# Tuning a nanobody against an Aspergillus RNase III domain-containing protein

A glutamate, paired with an aspartate in a helix, marks this site on an RNase III domain-containing protein from Aspergillus. Around it lie a phenylalanine and a proline-rich loop.

Target sequence: MQSPRDFIEGAIAYNFKNKCIIDEAIQQTRNKRLAFLGDKVVALVIVDSWYRSKRSCGDGYKQLQNYASNRKLACQARGKHIDECIQPGPLNPLSSNPSIHSLATDVEAIVGAVWIDSGRNFGVVKGVMRRLELCPA

Starting nanobody: QVQLVESGGGLVQPRGSLRLSCAASGFTSSIIQMSWYRQAPGKEREMVSTIFIRFGSTNYSDSVKGRFTISRDNAKNTVYLHMNSLKPEDTAVYYCNASTRRSYPWGQGTQVTVSS

Co-folded model of the target and the binder:
């Protein structure tokens, strides 16, 4: 029987050393701080690739819109079935409607968890983002 | 859309048993997980148990762990809550909830009363 955690580890090709942090990332009522961190990590990976390409800042903003928008994050959450792994809080039910913002938050939290658990390993996090189709190849 | 209907509530003596049912209808293939929540008078609604449809795994609140069992039949449209060793503290309205890709529908609730 596969757990939601085991499914996510397979989907992103990353096995968490500290299971507590991925458990935090997939619990909707507890994942906001990881998501805040993850939002910046996602942007960093995209902008790092852009900087090395020597393209204009305008192109950099386009890359961020193409790969890091809430709509893109939510699309990948659904396409990879990550939305099926998100847990409600033990004292509170899920919100009345799933939202693009809510799903984007969940993906960002998972990326933030990888950033911490990998010891801020840029290459590992970039690999996870490629599996999620959140950065250029 | 998904509709949920609970049944099986009633009055039971302490240490008794009861089985609640939650029948899902409509676009049931969209259901990701199903949960039981309860709300006692004057208290907030709290999670009792959850079953994850894709994974088959289950969760329980500490207050019911070892006494309650959530299960799903082979048709996968009905979820049960088997309640054993009932206590007066279990008295509440029990609600079925589902997580779908589009919404979090709730049932109307079924009253469980454990006499003191």
């Amino acid at each position: 029987m596969q757990s939601p955690r085991d499914f996510i580890e397979g989907a992103i090709a990353y096995n968490f050393k500290n299971k507590c942090i991925i458990d935090e990332a997939i619990q909707q009522t507890r994942n906001k701080r990881l998501a805040f961190l993850g939002d910046k990590v996602v942007a960093l990976v995209i902008v790092d690739s852009w900087y090395r390409s020597k393209r204009s800042c305008g192109d950099g903003y386009k890359q961020l819109q193409n790969y890091a928008s809430n709509r893109k994050l939510a699309c990948q959450a659904r396409g990879k079935h990550i939305d099926e792994c998100i847990q409600p809080g033990p004292l509170n039910p899920l919100s009345s409607n799933p939202s693009i913002h809510s799903l984007a938050t969940d993906v960002e939290a998972i990326v933030g968890a990888v950033w911490i658990d990998s010891g801020r390993n840029f290459g590992v996090v970039k690999g996870v983002m490629r599996r999620l189709e959140l950065c250029p190849a | 859309q998904v509709q949920l209907v609970e049944s099986g509530g009633g009055l039971v003596q302490p240490r008794g048993s009861l089985r609640l049912s939650c029948a899902a209808s409509g676009f049931t293939s969209s259901i990701i997980q199903m949960s039981w929540y309860r709300q006692a008078p004057g208290k907030e609604r709290e999670m009792v148990s959850t079953i994850f449809i894709r994974f088959g795994s289950t969760n329980y609140s500490d207050s019911v762990k070892g006494r309650f069992t959530i299960s799903r039949d082979n048709a996968k449209n009905t979820v049960y809550l088997h309640m054993n060793s009932l206590k007066p503290e279990d008295t509440a309205v029990y609600y079925c909830n589902a997580s779908t890709r589009r919404s979090y529908p709730w049932g109307q609730g079924t009253q469980v009363t454990v006499s003191s």

Every structure and binding effect here is a computer prediction, not a measurement. Numbering runs sequentially along each chain and follows no antibody scheme. Each change is made in the binder, and each mutant is compared with the incumbent, the best design so far.

## Q33R

Binder Q33, in CDR1, hydrogen-bonds to the backbone of target I86 and rests against P88. What does arginine do here?

Prediction: The mutant comes out ahead and becomes the incumbent. R33 hydrogen-bonds to the backbones of both D83 and I86, probably because its long side chain offers several donors to carbonyl oxygens. Binder T50 and N59 also gain contact with target P88 and Q87, respectively.

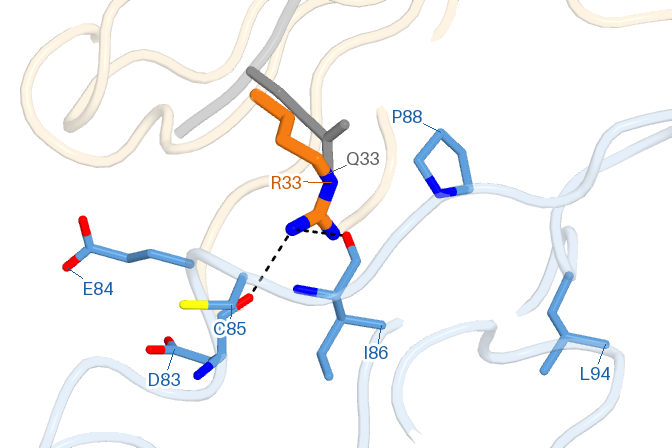
Q33R near target D83, I86 and P88, with the old side chain gray, the new one orange and target residues blue. Each close-up shows one of several predicted models, with close polar atoms joined by dashes; the text goes by what most predictions agree on, which may be fewer bonds.

## R101Q and R102L

In CDR3, R101 forms salt bridges with target D83 and E84, while R102 only grazes N97 and P98. What if they become glutamine and leucine?

Prediction: The effect is strongly negative, and no reliable binding arrangement emerges. Losing the charge opposite the acidic pair is a plausible cause, though the two changes are not separated.

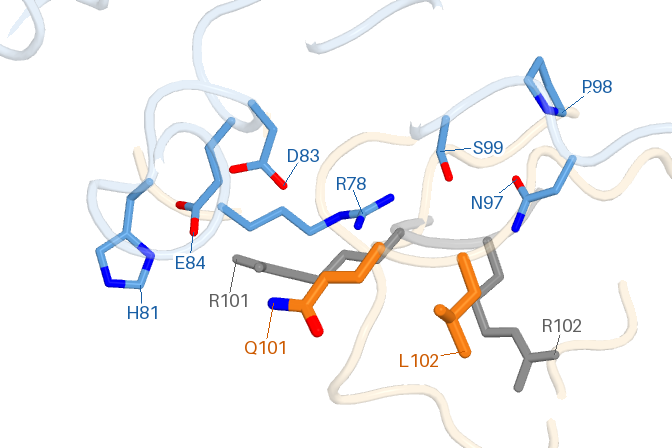
R101Q and R102L near target D83, E84, N97 and P98.

## T28V, R33Q and R102E

Binder T28 has no lasting target contact, R33 bonds to the backbone of D83 and I86, and R102 brushes N97 and P98. How do valine, glutamine and glutamate fare in their places?

Prediction: This mutant falls far behind and cannot be placed with confidence. The starting design docks with Q33, so that reversal seems an incomplete explanation. Added negative charge near an acidic site may contribute.

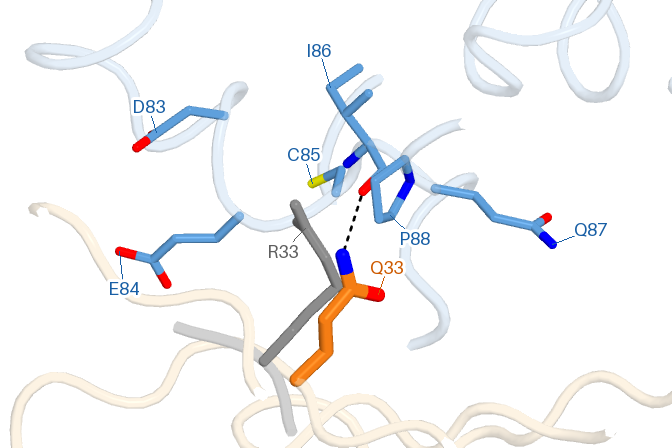
R33Q near target D83, I86 and P88.

## F52L, S103L and Y104Q

Binder F52, in CDR2, lies against target P4 and Q87. In CDR3, S103 skims N97 and P98, and Y104 leans on L94 and P98. What follows from leucines at 52 and 103 and glutamine at 104?

Prediction: The effect is strongly positive, and all three changes are carried forward. L52 sits against C85 and Q87, while L103 remains peripheral. Q104 packs against N97 and P98 and forms a backbone-to-backbone hydrogen bond with S96.

Elsewhere, binder R54 trades packing on H81 and E84 for F7, S57 meets P4, R101 bonds to the R78 backbone, and N59 loses its bond to Q87. Shedding two aromatic rings may let the loops settle closer, but no single change can be credited.

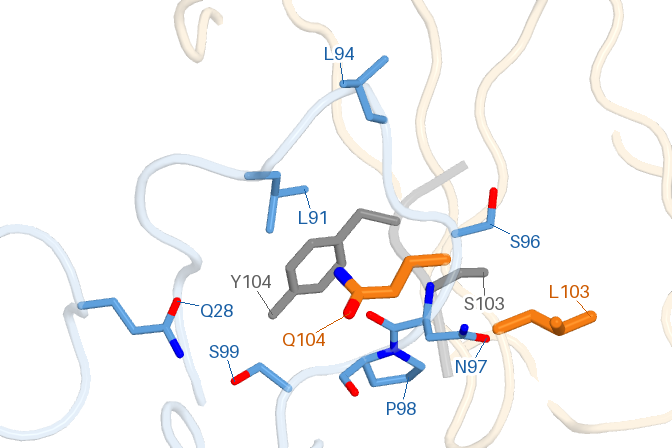
Y104Q and S103L near target L94, S96, N97 and P98.

## F55Y, N97Y and L103F

Binder F55 nestles among target S3, P4, F7, E84 and C85. Binder N97 has only a glancing contact with L91, as does L103 with target residues 96 to 98. What happens with tyrosines at 55 and 97 and phenylalanine at 103?

Prediction: The mutant comes out far behind, with no dependable docking. An added hydroxyl may fit poorly in the largely nonpolar niche around F55, although either other change could be responsible.

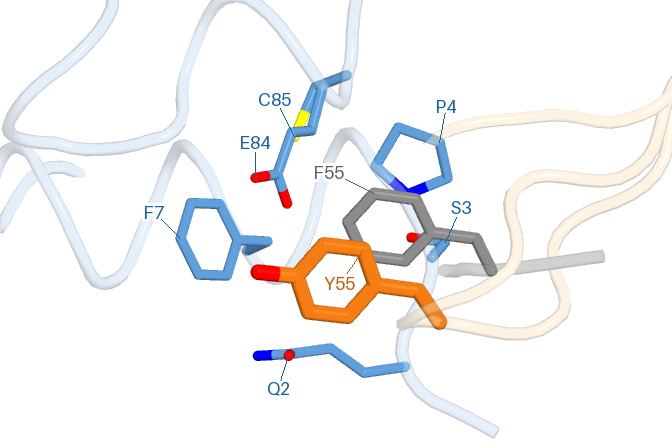
F55Y near target S3, P4, F7, E84 and C85.

## R54I

Binder R54 lies against target F7 and forms a salt bridge with E84. How does isoleucine compare?

Prediction: This one change has a large negative effect, leaving the complex unresolved. Isoleucine is nonpolar enough for F7 but lacks arginine's reach and charge, which suggests that the pairing with E84 matters.

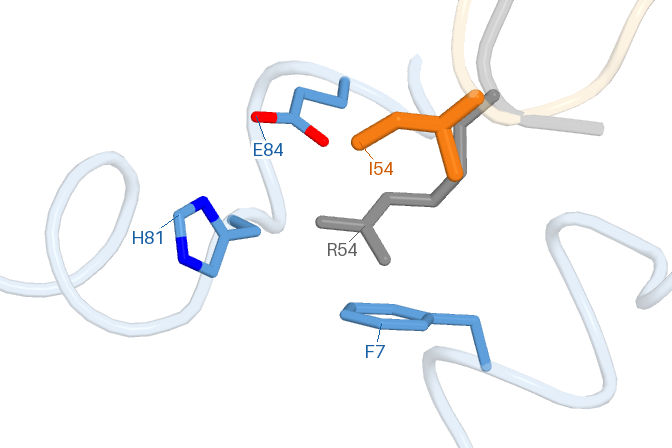
R54I near target F7, H81 and E84.

## T58L

Binder T58, in CDR2, only just reaches target Q87. What does leucine bring?

Prediction: The effect is about neutral, and the incumbent stays. L58 makes no persistent target contact, so its extra nonpolar surface apparently goes unused.

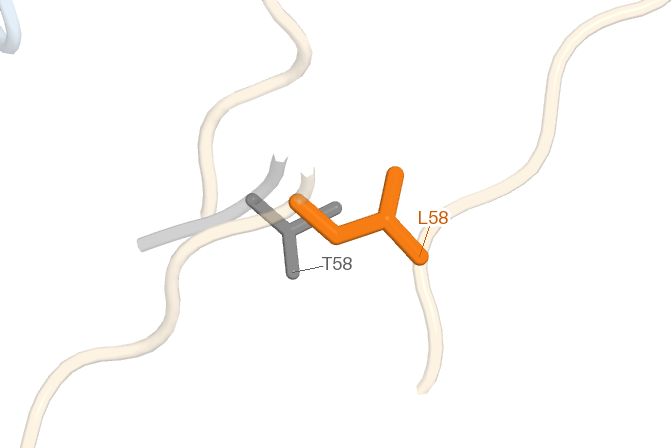
T58L, with no target residue close enough to be drawn.

## L52W

Binder L52 fits against target C85 and Q87. How does tryptophan do there?

Prediction: It comes out far behind, without a trustworthy pose. Earlier designs accommodate phenylalanine here, so the likely problem is the larger double ring rather than aromatic character itself.

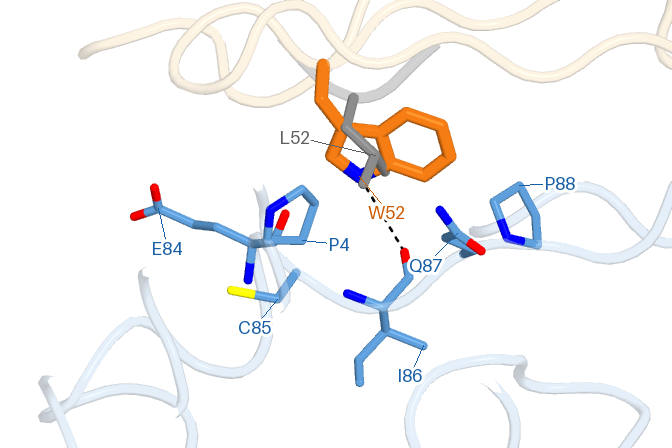
L52W near target P4, C85 and Q87.

## L52W and L103S

What if tryptophan replaces L52, beside target C85 and Q87, while L103, at the fringe of S96, N97 and P98, returns to serine?

Prediction: Again the effect is strongly negative and the placement uncertain. L52W does this by itself, so little is learned about S103 except that it provides no rescue.

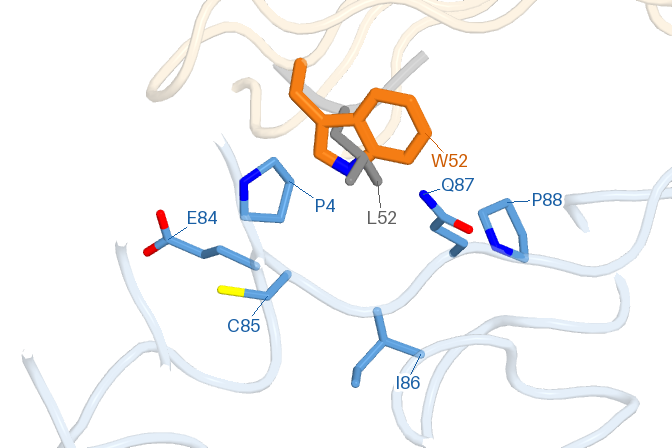
L52W, from the double mutant, near target C85, Q87 and P88.

## N97Y and R101Q

Binder N97 grazes target L91. R101 now bridges to D83 and E84, hydrogen-bonds to H81 and the R78 backbone, and packs along R78. What do tyrosine and glutamine make of these positions?

Prediction: The mutant lands behind the incumbent, though it still docks. Y97 has no stable contact, Q101 makes only a hydrogen bond to D83, and binder Q104 loses its backbone bond to S96. A shorter, neutral side chain probably cannot sustain arginine's network, but a cost from Y97 is not excluded.

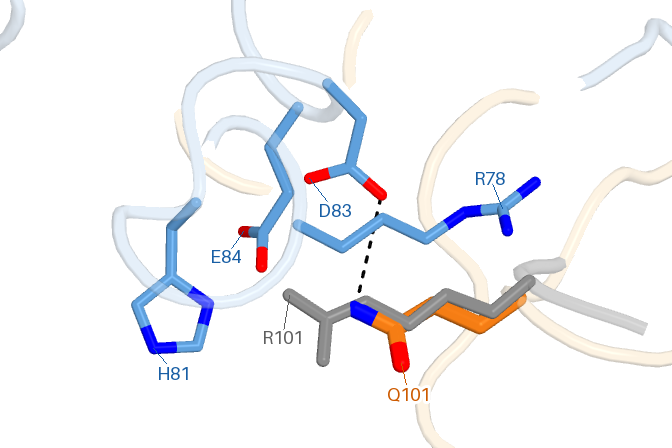
R101Q near target R78, H81, D83 and E84.

## T50S, F55N and R101D

Binder T50 touches target P88, F55 covers the patch around P4 and F7, and R101 pairs with D83 and E84. What results from serine, asparagine and aspartate, respectively?

Prediction: The effect is heavily negative, and no convincing complex forms. The first two changes remove nonpolar surface, while the third would set an acid against acids. Any of them could contribute.

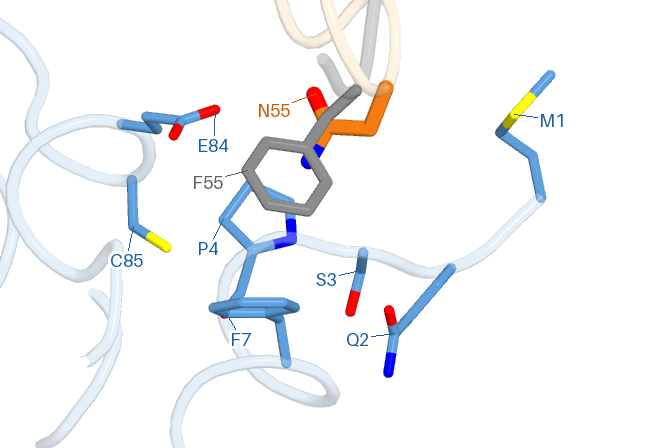
F55N near target P4, F7 and C85, with the mutant laid onto the earlier design's pose.

## S57T and S99T

Binder S57 rests on target P4, and binder S99 has no regular contact. What does threonine at both positions do?

Prediction: The pair comes out ahead and joins the incumbent. T57 only brushes P4 and Q87, T99 still has no steady partner, and binder Q104 gains packing on L91. The threonines' own contacts do not explain the gain; their branching may subtly shape the loops.

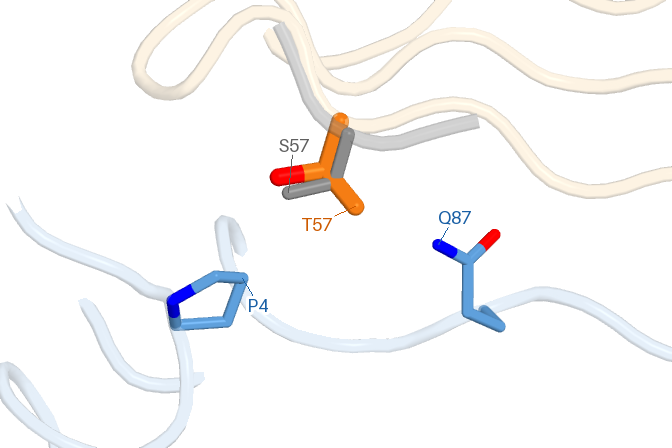
S57T near target P4 and Q87.

## Q104N

Binder Q104 packs against target L91, N97 and P98 and bonds backbone to backbone with S96. How does asparagine, one carbon shorter, compare?

Prediction: The effect is large and negative. N104 keeps the backbone bond and lies against S96, N97 and P98, but no longer meets L91. Reach may matter, although the contact difference is modest for so large a drop.

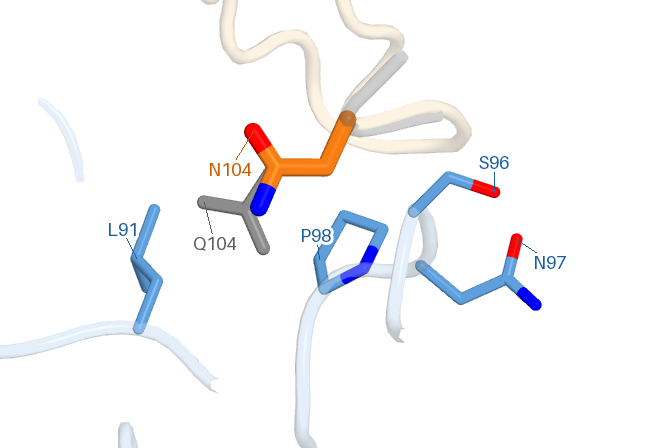
Q104N near target L91, S96, N97 and P98.

## R33Q and Q104Y

Binder R33 bonds to the backbone of target D83 and I86 and rests on P88, while Q104 engages L91 and S96 through P98. What if both revert to their starting residues?

Prediction: The incumbent stays far ahead. Q33 retains only P88, and Y104 only N97. Binder Y37 also loses its bond to the G89 backbone, T50 leaves P88, and L52 leaves Q87. The interface appears to loosen broadly, and the cost cannot be divided between the changes.

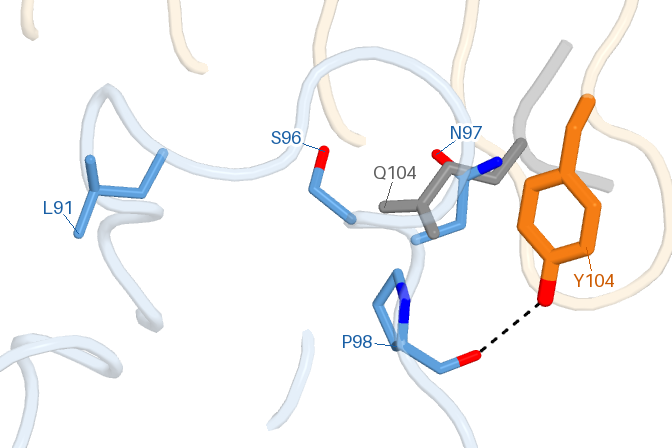
Q104Y near target L91, S96, N97 and P98.

## I32E, T50L and R101L

Binder I32 lies against target D83 and E84, T50 against P88, and R101 spans R78, H81 and both acids. What happens with glutamate at 32 and leucines at 50 and 101?

Prediction: The mutant comes out far behind, in a shifted pose. E32 sits close to the like charges of D83 and E84, L50 meets L91, and L101 keeps only packing on R78. Binder M47 and R54 find new contacts, but R33 loses D83 and P88, and Y37 loses G89. Repulsion and missing salt bridges plausibly act together.

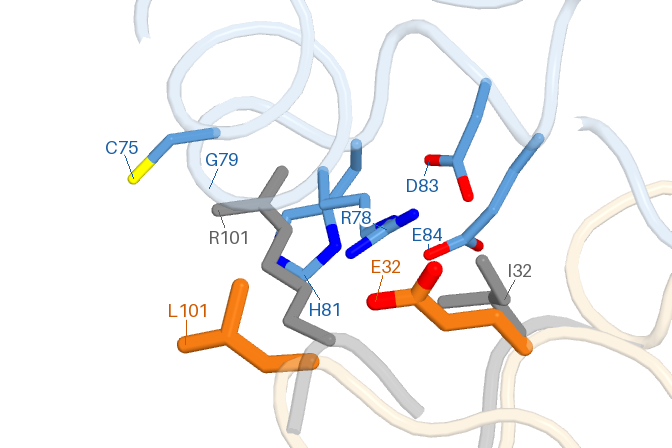
R101L and I32E near target R78, D83 and E84, with the old binder laid onto the new pose.

## The final design

The best design carries Q33R, F52L, S57T, S99T, S103L and Y104Q. It comes out far ahead of the start in the prediction, with a confidently modelled interface.

Final nanobody: QVQLVESGGGLVQPRGSLRLSCAASGFTSSIIRMSWYRQAPGKEREMVSTILIRFGTTNYSDSVKGRFTISRDNAKNTVYLHMNSLKPEDTAVYYCNATTRRLQPWGQGTQVTVSS

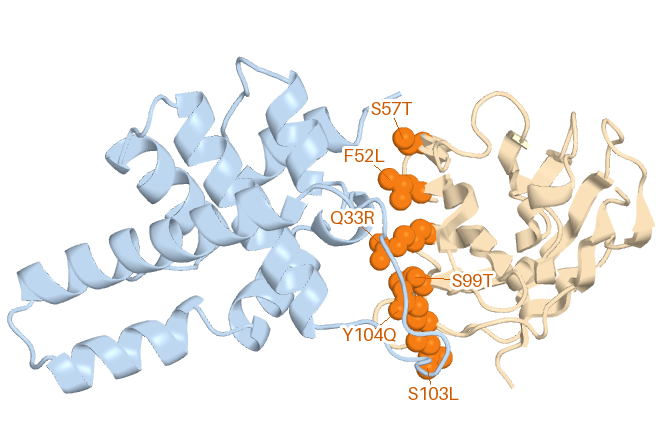
The final complex, with the target pale blue, the binder pale orange and side chains that differ from the start as orange spheres.

## What does this target want?

The predictions favor arginines around target D83 and E84: binder R54 and R101 for salt bridges, and R33 for backbone hydrogen bonds to D83 and I86. Beside them, the favored design puts nonpolar I32 against the acids, F55 against P4 and F7, and the medium-sized L52 against C85 and Q87.

Along the target's proline-rich loop, the predictions prefer glutamine at binder 104, reaching L91, N97 and P98. T50 rests on P88, and framework residues Y37, R45 and W106 extend the contact over G89, L91, P93 and S95.

The clearest things to avoid, each tested alone, are isoleucine at 54, tryptophan at 52 and asparagine at 104. Combined changes also argue, less directly, against removing the charge at 101, making 55 more polar, or placing acids opposite D83 and E84.